Student: How does this antibody Fv sit on its target, a RelE/ParE family toxin from a Pseudomonadota type II toxin-antitoxin system?

Target: MKQVEWSEEARTEIREIIEHIASDNPYAADRVEKRIHGAISRLRYFNSGRLGRVEGTFEKLVPKTNYIIAYSLRRSKVFILHIIHAARNWPKGRWPD

Starting design: VH: EVQLVQSGAEVKKPGESLKISCKGSGYSDTDLNIGWVRQMPGKGLEWMGIIRIWFNITRYSPSFQGQVTISADKSITTAYLQWSSLKASDTAMYYCARLEYIGEKDDLYWGQGTLVTVSS VL: DIVMTQTPLSSPVTLGQPASISCRSSQSLVLSNGTNNLSWLQQRPGQPPRLLIYKASDRASGVPDRFSGSGAGTDFTLKISRVEAEDVGVYYCMQVRKKPYTFGGGTKVEIK

Structure prediction before any mutation:
Amino acid sequence: MKQVEWSEEARTEIREIIEHIASDNPYAADRVEKRIHGAISRLRYFNSGRLGRVEGTFEKLVPKTNYIIAYSLRRSKVFILHIIHAARNWPKGRWPD
Amino acid sequence: EVQLVQSGAEVKKPGESLKISCKGSGYSDTDLNIGWVRQMPGKGLEWMGIIRIWFNITRYSPSFQGQVTISADKSITTAYLQWSSLKASDTAMYYCARLEYIGEKDDLYWGQGTLVTVSS
Amino acid sequence: DIVMTQTPLSSPVTLGQPASISCRSSQSLVLSNGTNNLSWLQQRPGQPPRLLIYKASDRASGVPDRFSGSGAGTDFTLKISRVEAEDVGVYYCMQVRKKPYTFGGGTKVEIK
Repeated sequence: MKQVEWSEEARTEIREIIEHIASDNPYAADRVEKRIHGAISRLRYFNSGRLGRVEGTFEKLVPKTNYIIAYSLRRSKVFILHIIHAARNWPKGRWPD
Repeated sequence: EVQLVQSGAEVKKPGESLKISCKGSGYSDTDLNIGWVRQMPGKGLEWMGIIRIWFNITRYSPSFQGQVTISADKSITTAYLQWSSLKASDTAMYYCARLEYIGEKDDLYWGQGTLVTVSS
Repeated sequence: DIVMTQTPLSSPVTLGQPASISCRSSQSLVLSNGTNNLSWLQQRPGQPPRLLIYKASDRASGVPDRFSGSGAGTDFTLKISRVEAEDVGVYYCMQVRKKPYTFGGGTKVEIK
């Protein structure tokens, strides 16, 4: 079982996502939070994501949401690099920010 | 059954630090979002802020921003409320509570409260 | 901030008679799915608050059916059809529609 670590970018992104949804619908925010949490928890056991758009990374679409977890793997760690809305326009081989 | 259990009553002097706790138990594998509520003696309820423990996301009421620190230790499912320098006006009952309902089965619930008394 | 205004501040009631508590919000508490994110809490003397009503009208588990909530948008009412001695305490409305979450000022229900 791998440890989860977060980039500063991902910490900011998850906060902004949850707060944005909660501004109109706290229930929807809690559901999205649970789904992202569940997806990350499963990545501790299985690399169920696909090769990411950025070299050396993976991407996992969070089920029943429009959010993608961008991450990398090390020996005992899952590094959460970004949490990104699936519909964002992406520069070639780079994350939108 | 889901429960929130708070640390015991505290008697402090002005200028001292304090950290009180709220431990969740009896729930399944779901994340725990803990709010803190102040009740000054003889007064009503005031929401101080919230922490989403799993993601360590905090949000403060503007009235409490910079006055307290809300934090958590997700390994023991515990939220904390902390003062770096207590004032006599911090004398109050402090409750932790799950104030947001997220669906069908999730009940809203409150801790038993922690009385904090700050006097010289 | 959403201001919650409760009336009356005190409600002395003869045992067995009804009580009615009003709560008004400065903004609509309606969620995008049509529900109202308004709760009623009971705080008995010396005890923590407990949930009575959520979503404006749904009774929490273990709450007697003499408690009922109604209302929508900005106007909400808690009714106790027949007040019992155990109903003495302070009642609060609370909104969790928008942060910061806010409470009404409270209504003290007591037996006269």

Tutor: Every structure and binding effect here comes from computation rather than measurement. H: and L: mark the binder's heavy and light chains, target residues have no prefix, and numbering is sequential along each chain.

The binder covers a mostly helical surface. In CDR-H2, H:Arg52 forms salt bridges with Asp30 and Glu33, H:Trp54 meets His37, and H:Phe55 nestles among Trp6, Ile14, Glu33, Ile36 and His37. H:Tyr101, L:Leu31 and L:Lys55 gather around Tyr27. Each design is made from, and compared with, the best so far, called the template.

Student: Does H:R52N with H:I102P hurt or help binding?

Tutor: It is predicted to hurt badly, and no reliable pose emerges. Short, neutral asparagine cannot replace the arginine's salt bridges, and proline may distort the loop where H:Ile102 rests on Asp30.

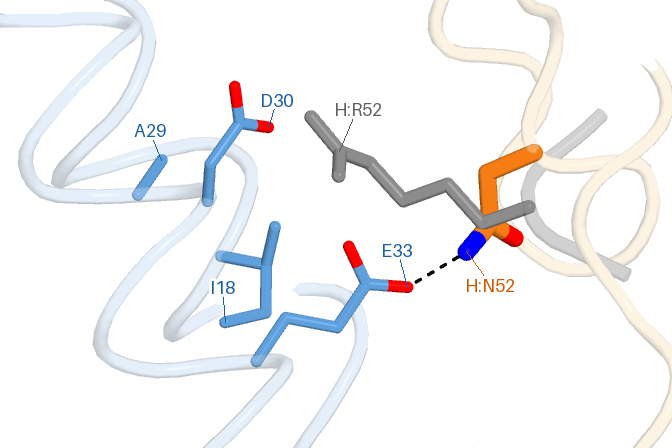
H:R52N near Ile18, Asp30 and Glu33, with the old side chain gray, the new one orange and target residues blue. Throughout, dashed lines are the polar contacts of just the one model drawn; the description keeps to bonds found in a majority of the models.

Student: Will H:Y101F with L:R97S let the binder engage more strongly?

Tutor: Yes, more strongly in the prediction, so this becomes the template. Lacking the hydroxyl, H:Phe101 keeps Tyr27 and also lies against Asp30, while H:Ile102 eases away. H:Trp54 trades its hydrogen bond to His37 for packing against Glu33 and Lys34. L:Ser97 gives up the arginine's contacts with Ser23 and Asp24, so the gain plausibly comes from heavy-chain repacking, though neither mutation is isolated.

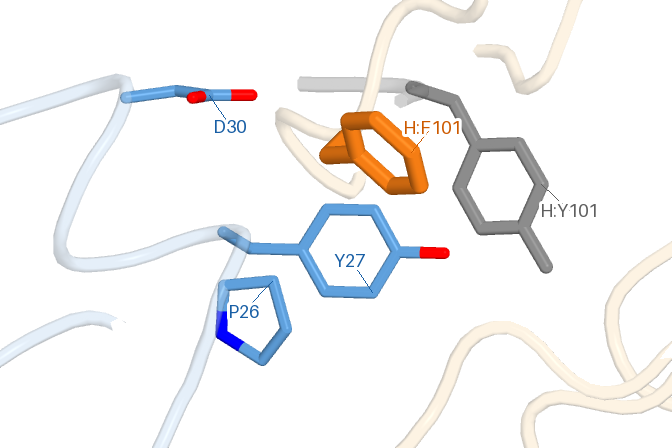
H:Y101F beside Pro26, Tyr27 and Asp30.

Student: I'm considering ordering H:R52L with H:E100W. Does it bind better or worse?

Tutor: Far worse, by prediction, with no dependable placement. Leucine might suit Ile18 but offers the acidic residues no charge. H:Glu100 has no steady contact to lose, although tryptophan may crowd its surroundings.

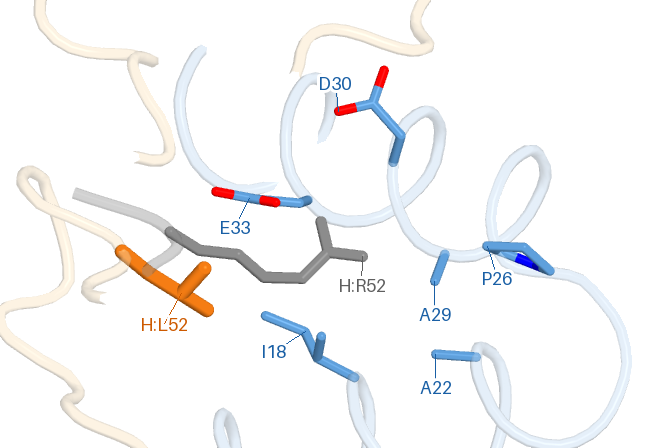
H:R52L among Ile18, Ala29, Asp30 and Glu33.

Student: In what direction, if any, would H:F55Y, H:F101Y and H:G103D move binding?

Tutor: Sharply downward in the model, leaving the pose uncertain. The starting design accommodates H:Tyr101, so suspicion falls on the others. H:Tyr55 brings a hydroxyl into a largely nonpolar pocket, and H:Asp103 adds bulk and charge where glycine grazes Tyr27.

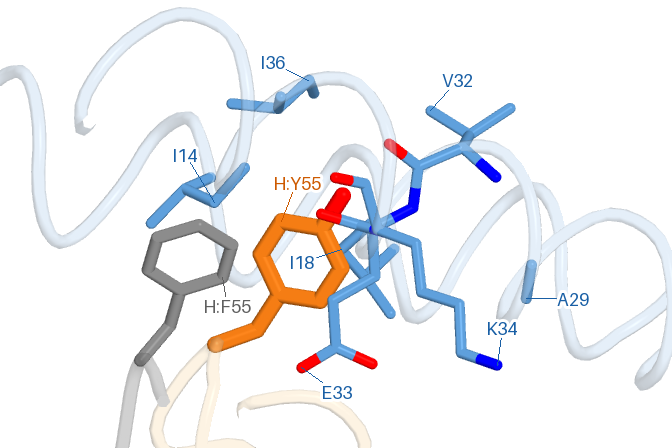
H:F55Y laid onto the template's pose, near Ile14, Ile18, Glu33 and Ile36.

Student: Do H:R52Y, H:F101E and H:D106L hurt or help?

Tutor: They hurt predicted binding severely, and the binder finds no convincing position. H:Arg52's salt bridges go, as does H:Asp106's hydrogen bond to Tyr27. Glutamate replacing the H:Phe101 ring may also repel Asp30.

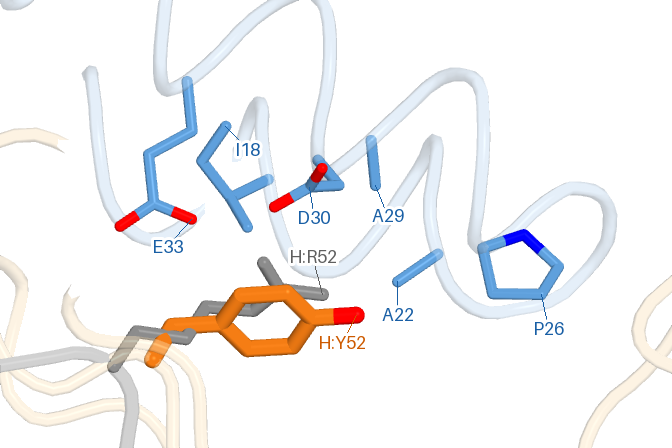
H:R52Y with Ile18, Asp30 and Glu33.

Student: Will H:T30F, H:N33I and H:F101W strengthen engagement?

Tutor: No, it is expected to be much weaker, with the pose unresolved. Isoleucine cannot keep H:Asn33's hydrogen bond to Asp30. Tryptophan may be too large against Tyr27 and Asp30, and phenylalanine adds bulk where H:Thr30 only brushes Lys34.

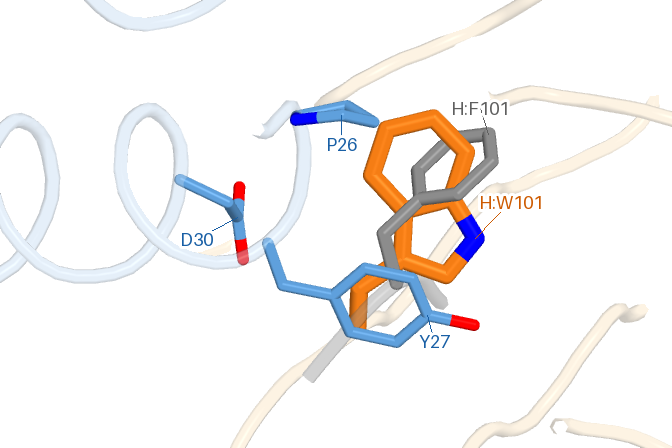
H:F101W beside Pro26, Tyr27 and Asp30.

Student: Would a design with H:I57L, H:D106R and L:L31Y bind better or worse?

Tutor: Much worse, as computed, and without a trustworthy pose the cause is unclear. Leucine reshapes H:Ile57's fit against Arg15, Ile18 and Glu19. Arginine reverses the charge of a Tyr27 partner, and tyrosine enlarges a side chain skimming Pro26 and Tyr27.

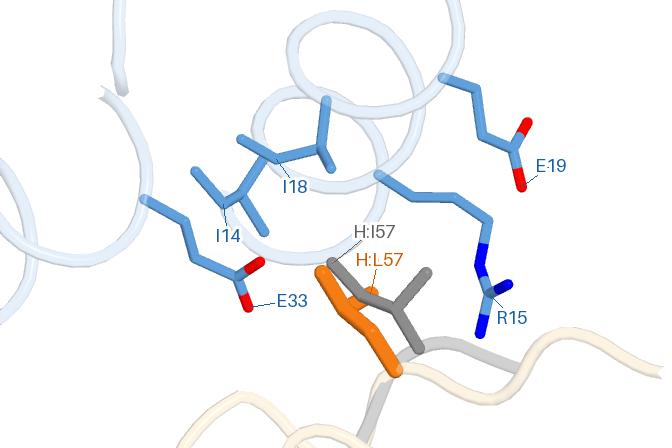
H:I57L near Arg15, Ile18 and Glu19.

Student: Which way would H:R52Y, H:F101S and H:D106M move binding?

Tutor: Steeply downward in the prediction, with no settled arrangement. Serine adds no negative charge at H:101, so losing the arginine's salt bridges, the ring's packing and the aspartate's bond to Tyr27 seems damaging even without that repulsion.

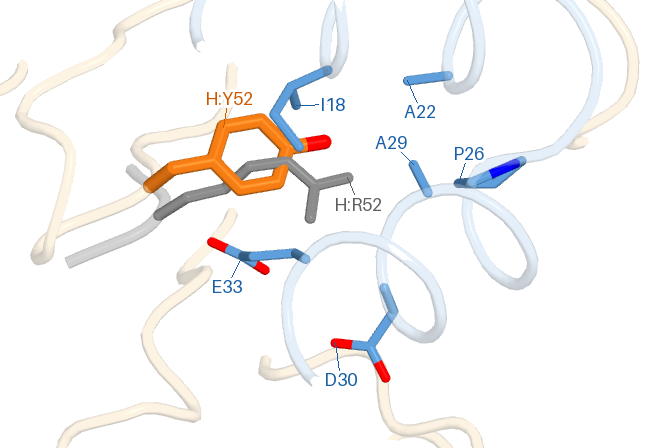
H:R52Y among Ala22, Pro26, Asp30 and Glu33.

Student: Do H:D31Y, H:I102V and L:N33T hurt or help?

Tutor: They help predicted binding, and this design becomes the template. The contacts don't explain why. H:31 has no steady partner before or after, H:Val102 brushes Asp30 and Lys34 much as isoleucine does, and L:Thr33 only just reaches Asn25.

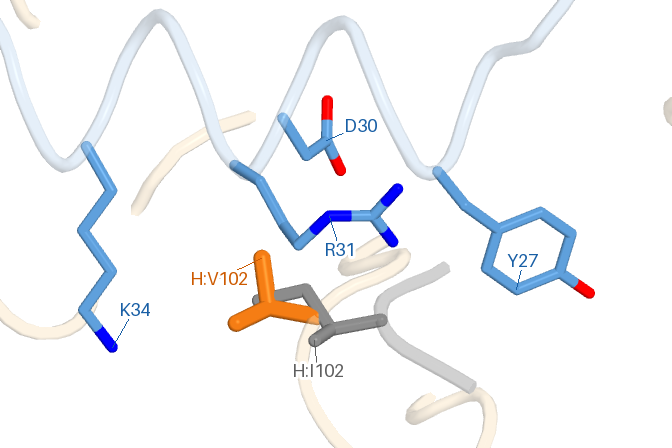
H:I102V near Tyr27, Asp30 and Lys34.

Student: Will H:L32R, L:V96L and L:S97R make the binder engage more strongly?

Tutor: Yes, according to the model, and all are carried forward. Where leucine merely leans on Asp30, H:Arg32 forms salt bridges with Asp30 and Glu33. L:Arg97 regains its hydrogen bond to the Ser23 backbone, while L:Leu96 loses a faint touch on Pro26. The new pairings appear to outweigh the loss of Tyr27's hydrogen bonds with H:Asp106 and L:Asn37.

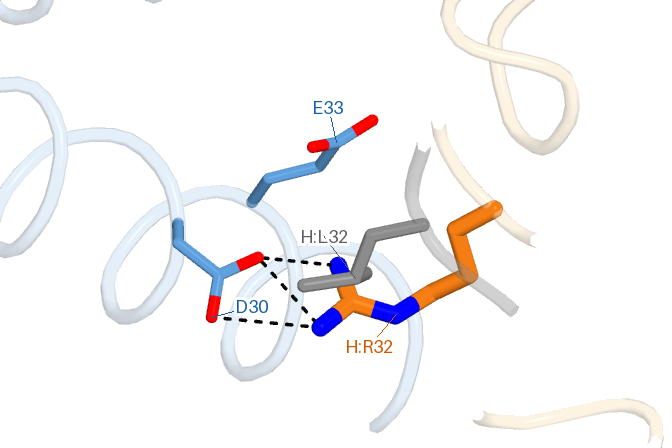
H:L32R with Asp30 and Glu33.

Student: If I order H:W54L with L:K55Y, should I expect better or worse binding?

Tutor: Worse; predicted binding drops. Leucine keeps Glu33 and His37 but loses Lys34, which the broader tryptophan covers. L:Tyr55 hydrogen-bonds to Tyr27 in place of lysine's packing, and H:Arg32 loses its bridge to Glu33. Either mutation could be responsible.

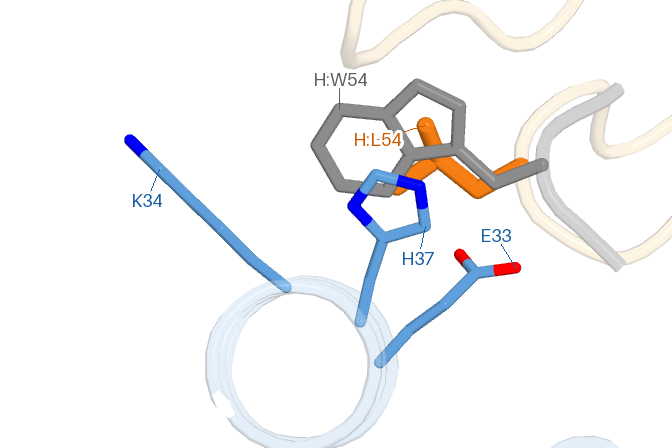
H:W54L beside Glu33, Lys34 and His37.

Student: In what direction would H:W54Q, H:I57Q and L:L31R take binding?

Tutor: Far downward, by prediction, with no credible docking. Each swaps a hydrophobic side chain for a flexible polar one, probably weakening the packing around His37, Ile18 and Pro26 respectively.

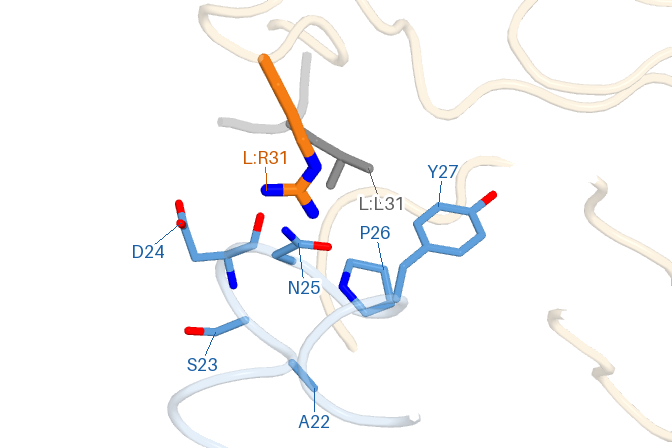
L:L31R laid onto the template's pose, near Asp24, Pro26 and Tyr27.

Student: Does H:I57D with L:L31I hurt or help?

Tutor: It hurts modelled binding greatly. Aspartate replaces isoleucine's packing with a negative charge close to Glu19, a likely repulsion. L:Ile31 keeps Tyr27 but loses Pro26. The binder shifts, and H:Phe55 parts from Trp6 and Ile36.

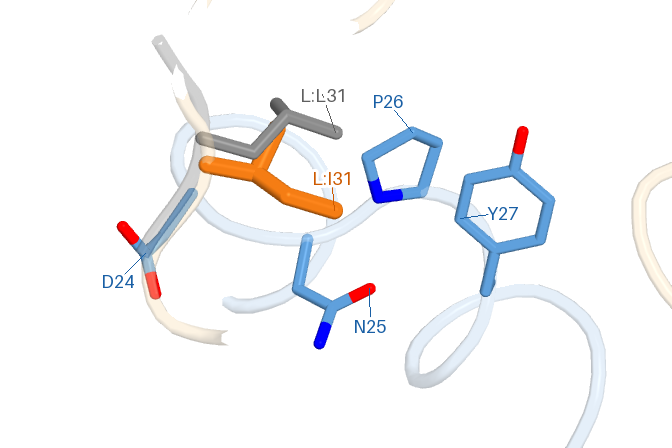
L:L31I beside Asn25, Pro26 and Tyr27.

Student: Will H:W54N with H:F55H give a stronger hold?

Tutor: No, a far weaker one is predicted, with the placement in doubt. Asparagine is probably too small to span Glu33, Lys34 and His37, and histidine too polar for the pocket lined by Trp6, Ile14 and Ile36.

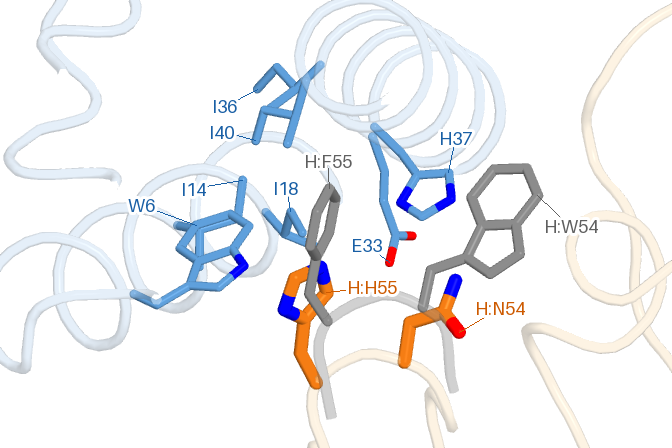
H:F55H and H:W54N with Trp6, Ile14, Glu33, Ile36 and His37.

Student: Does H:R52L with H:T58Y bind better or worse than the template?

Tutor: Much worse in the computation, which yields no firm pose. Leucine forfeits the salt bridge to Glu33. H:Thr58 bonds to Arg15 through its backbone, which tyrosine could also do, so the missing arginine is the likelier cause.

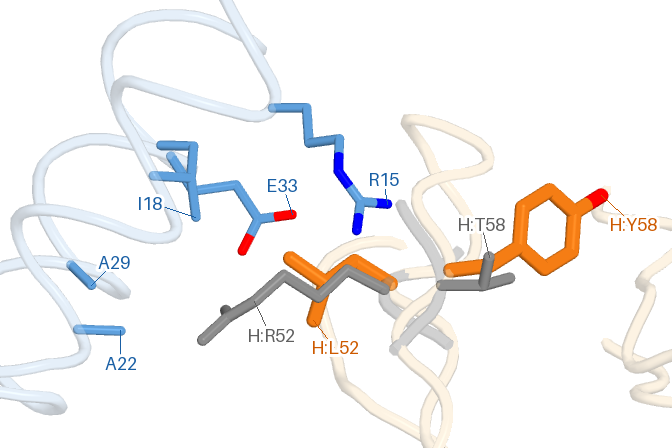
H:R52L and H:T58Y laid onto the template's pose, near Arg15, Ile18 and Glu33.

Student: Which design ranks highest overall?

Tutor: The one carrying H:D31Y, H:L32R, H:Y101F, H:I102V, L:N33T and L:V96L, with L:Arg97 as at the start. Its predicted binding is far better than the starting design's, and its interface is modelled with confidence.

Final design: VH: EVQLVQSGAEVKKPGESLKISCKGSGYSDTYRNIGWVRQMPGKGLEWMGIIRIWFNITRYSPSFQGQVTISADKSITTAYLQWSSLKASDTAMYYCARLEFVGEKDDLYWGQGTLVTVSS VL: DIVMTQTPLSSPVTLGQPASISCRSSQSLVLSTGTNNLSWLQQRPGQPPRLLIYKASDRASGVPDRFSGSGAGTDFTLKISRVEAEDVGVYYCMQLRKKPYTFGGGTKVEIK

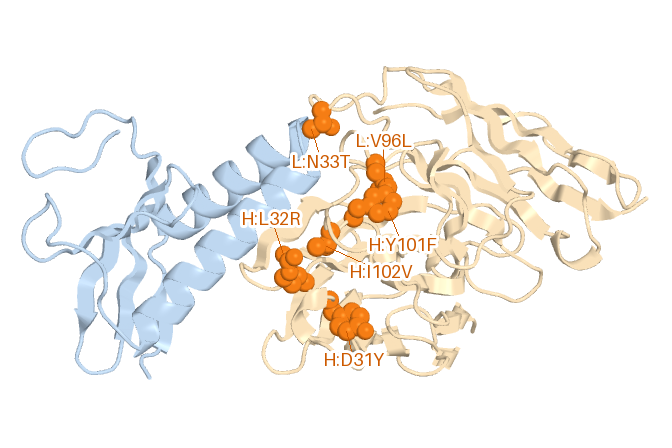
The whole final complex, with the target pale blue, the binder pale orange and side chains that differ from the start as orange spheres.

Student: So what does this target want from a binder?

Tutor: Because the mutations come in groups, individual roles are inferred. The predictions favor arginines at H:32 and H:52 facing the acidic Asp30 and Glu33 patch, a broad tryptophan at H:54, phenylalanine in the nonpolar pocket at H:55, and isoleucine at H:57. Around Pro26 and Tyr27 they favor H:Phe101, L:Leu31 and L:Lys55. Polar contacts complete the interface, including H:Arg59 with Glu19 and L:Arg97 with the Ser23 backbone.

They disfavor designs that replace H:Arg52, put an acid beside Glu19, or make the hydrophobic CDR-H2 side chains smaller or more polar.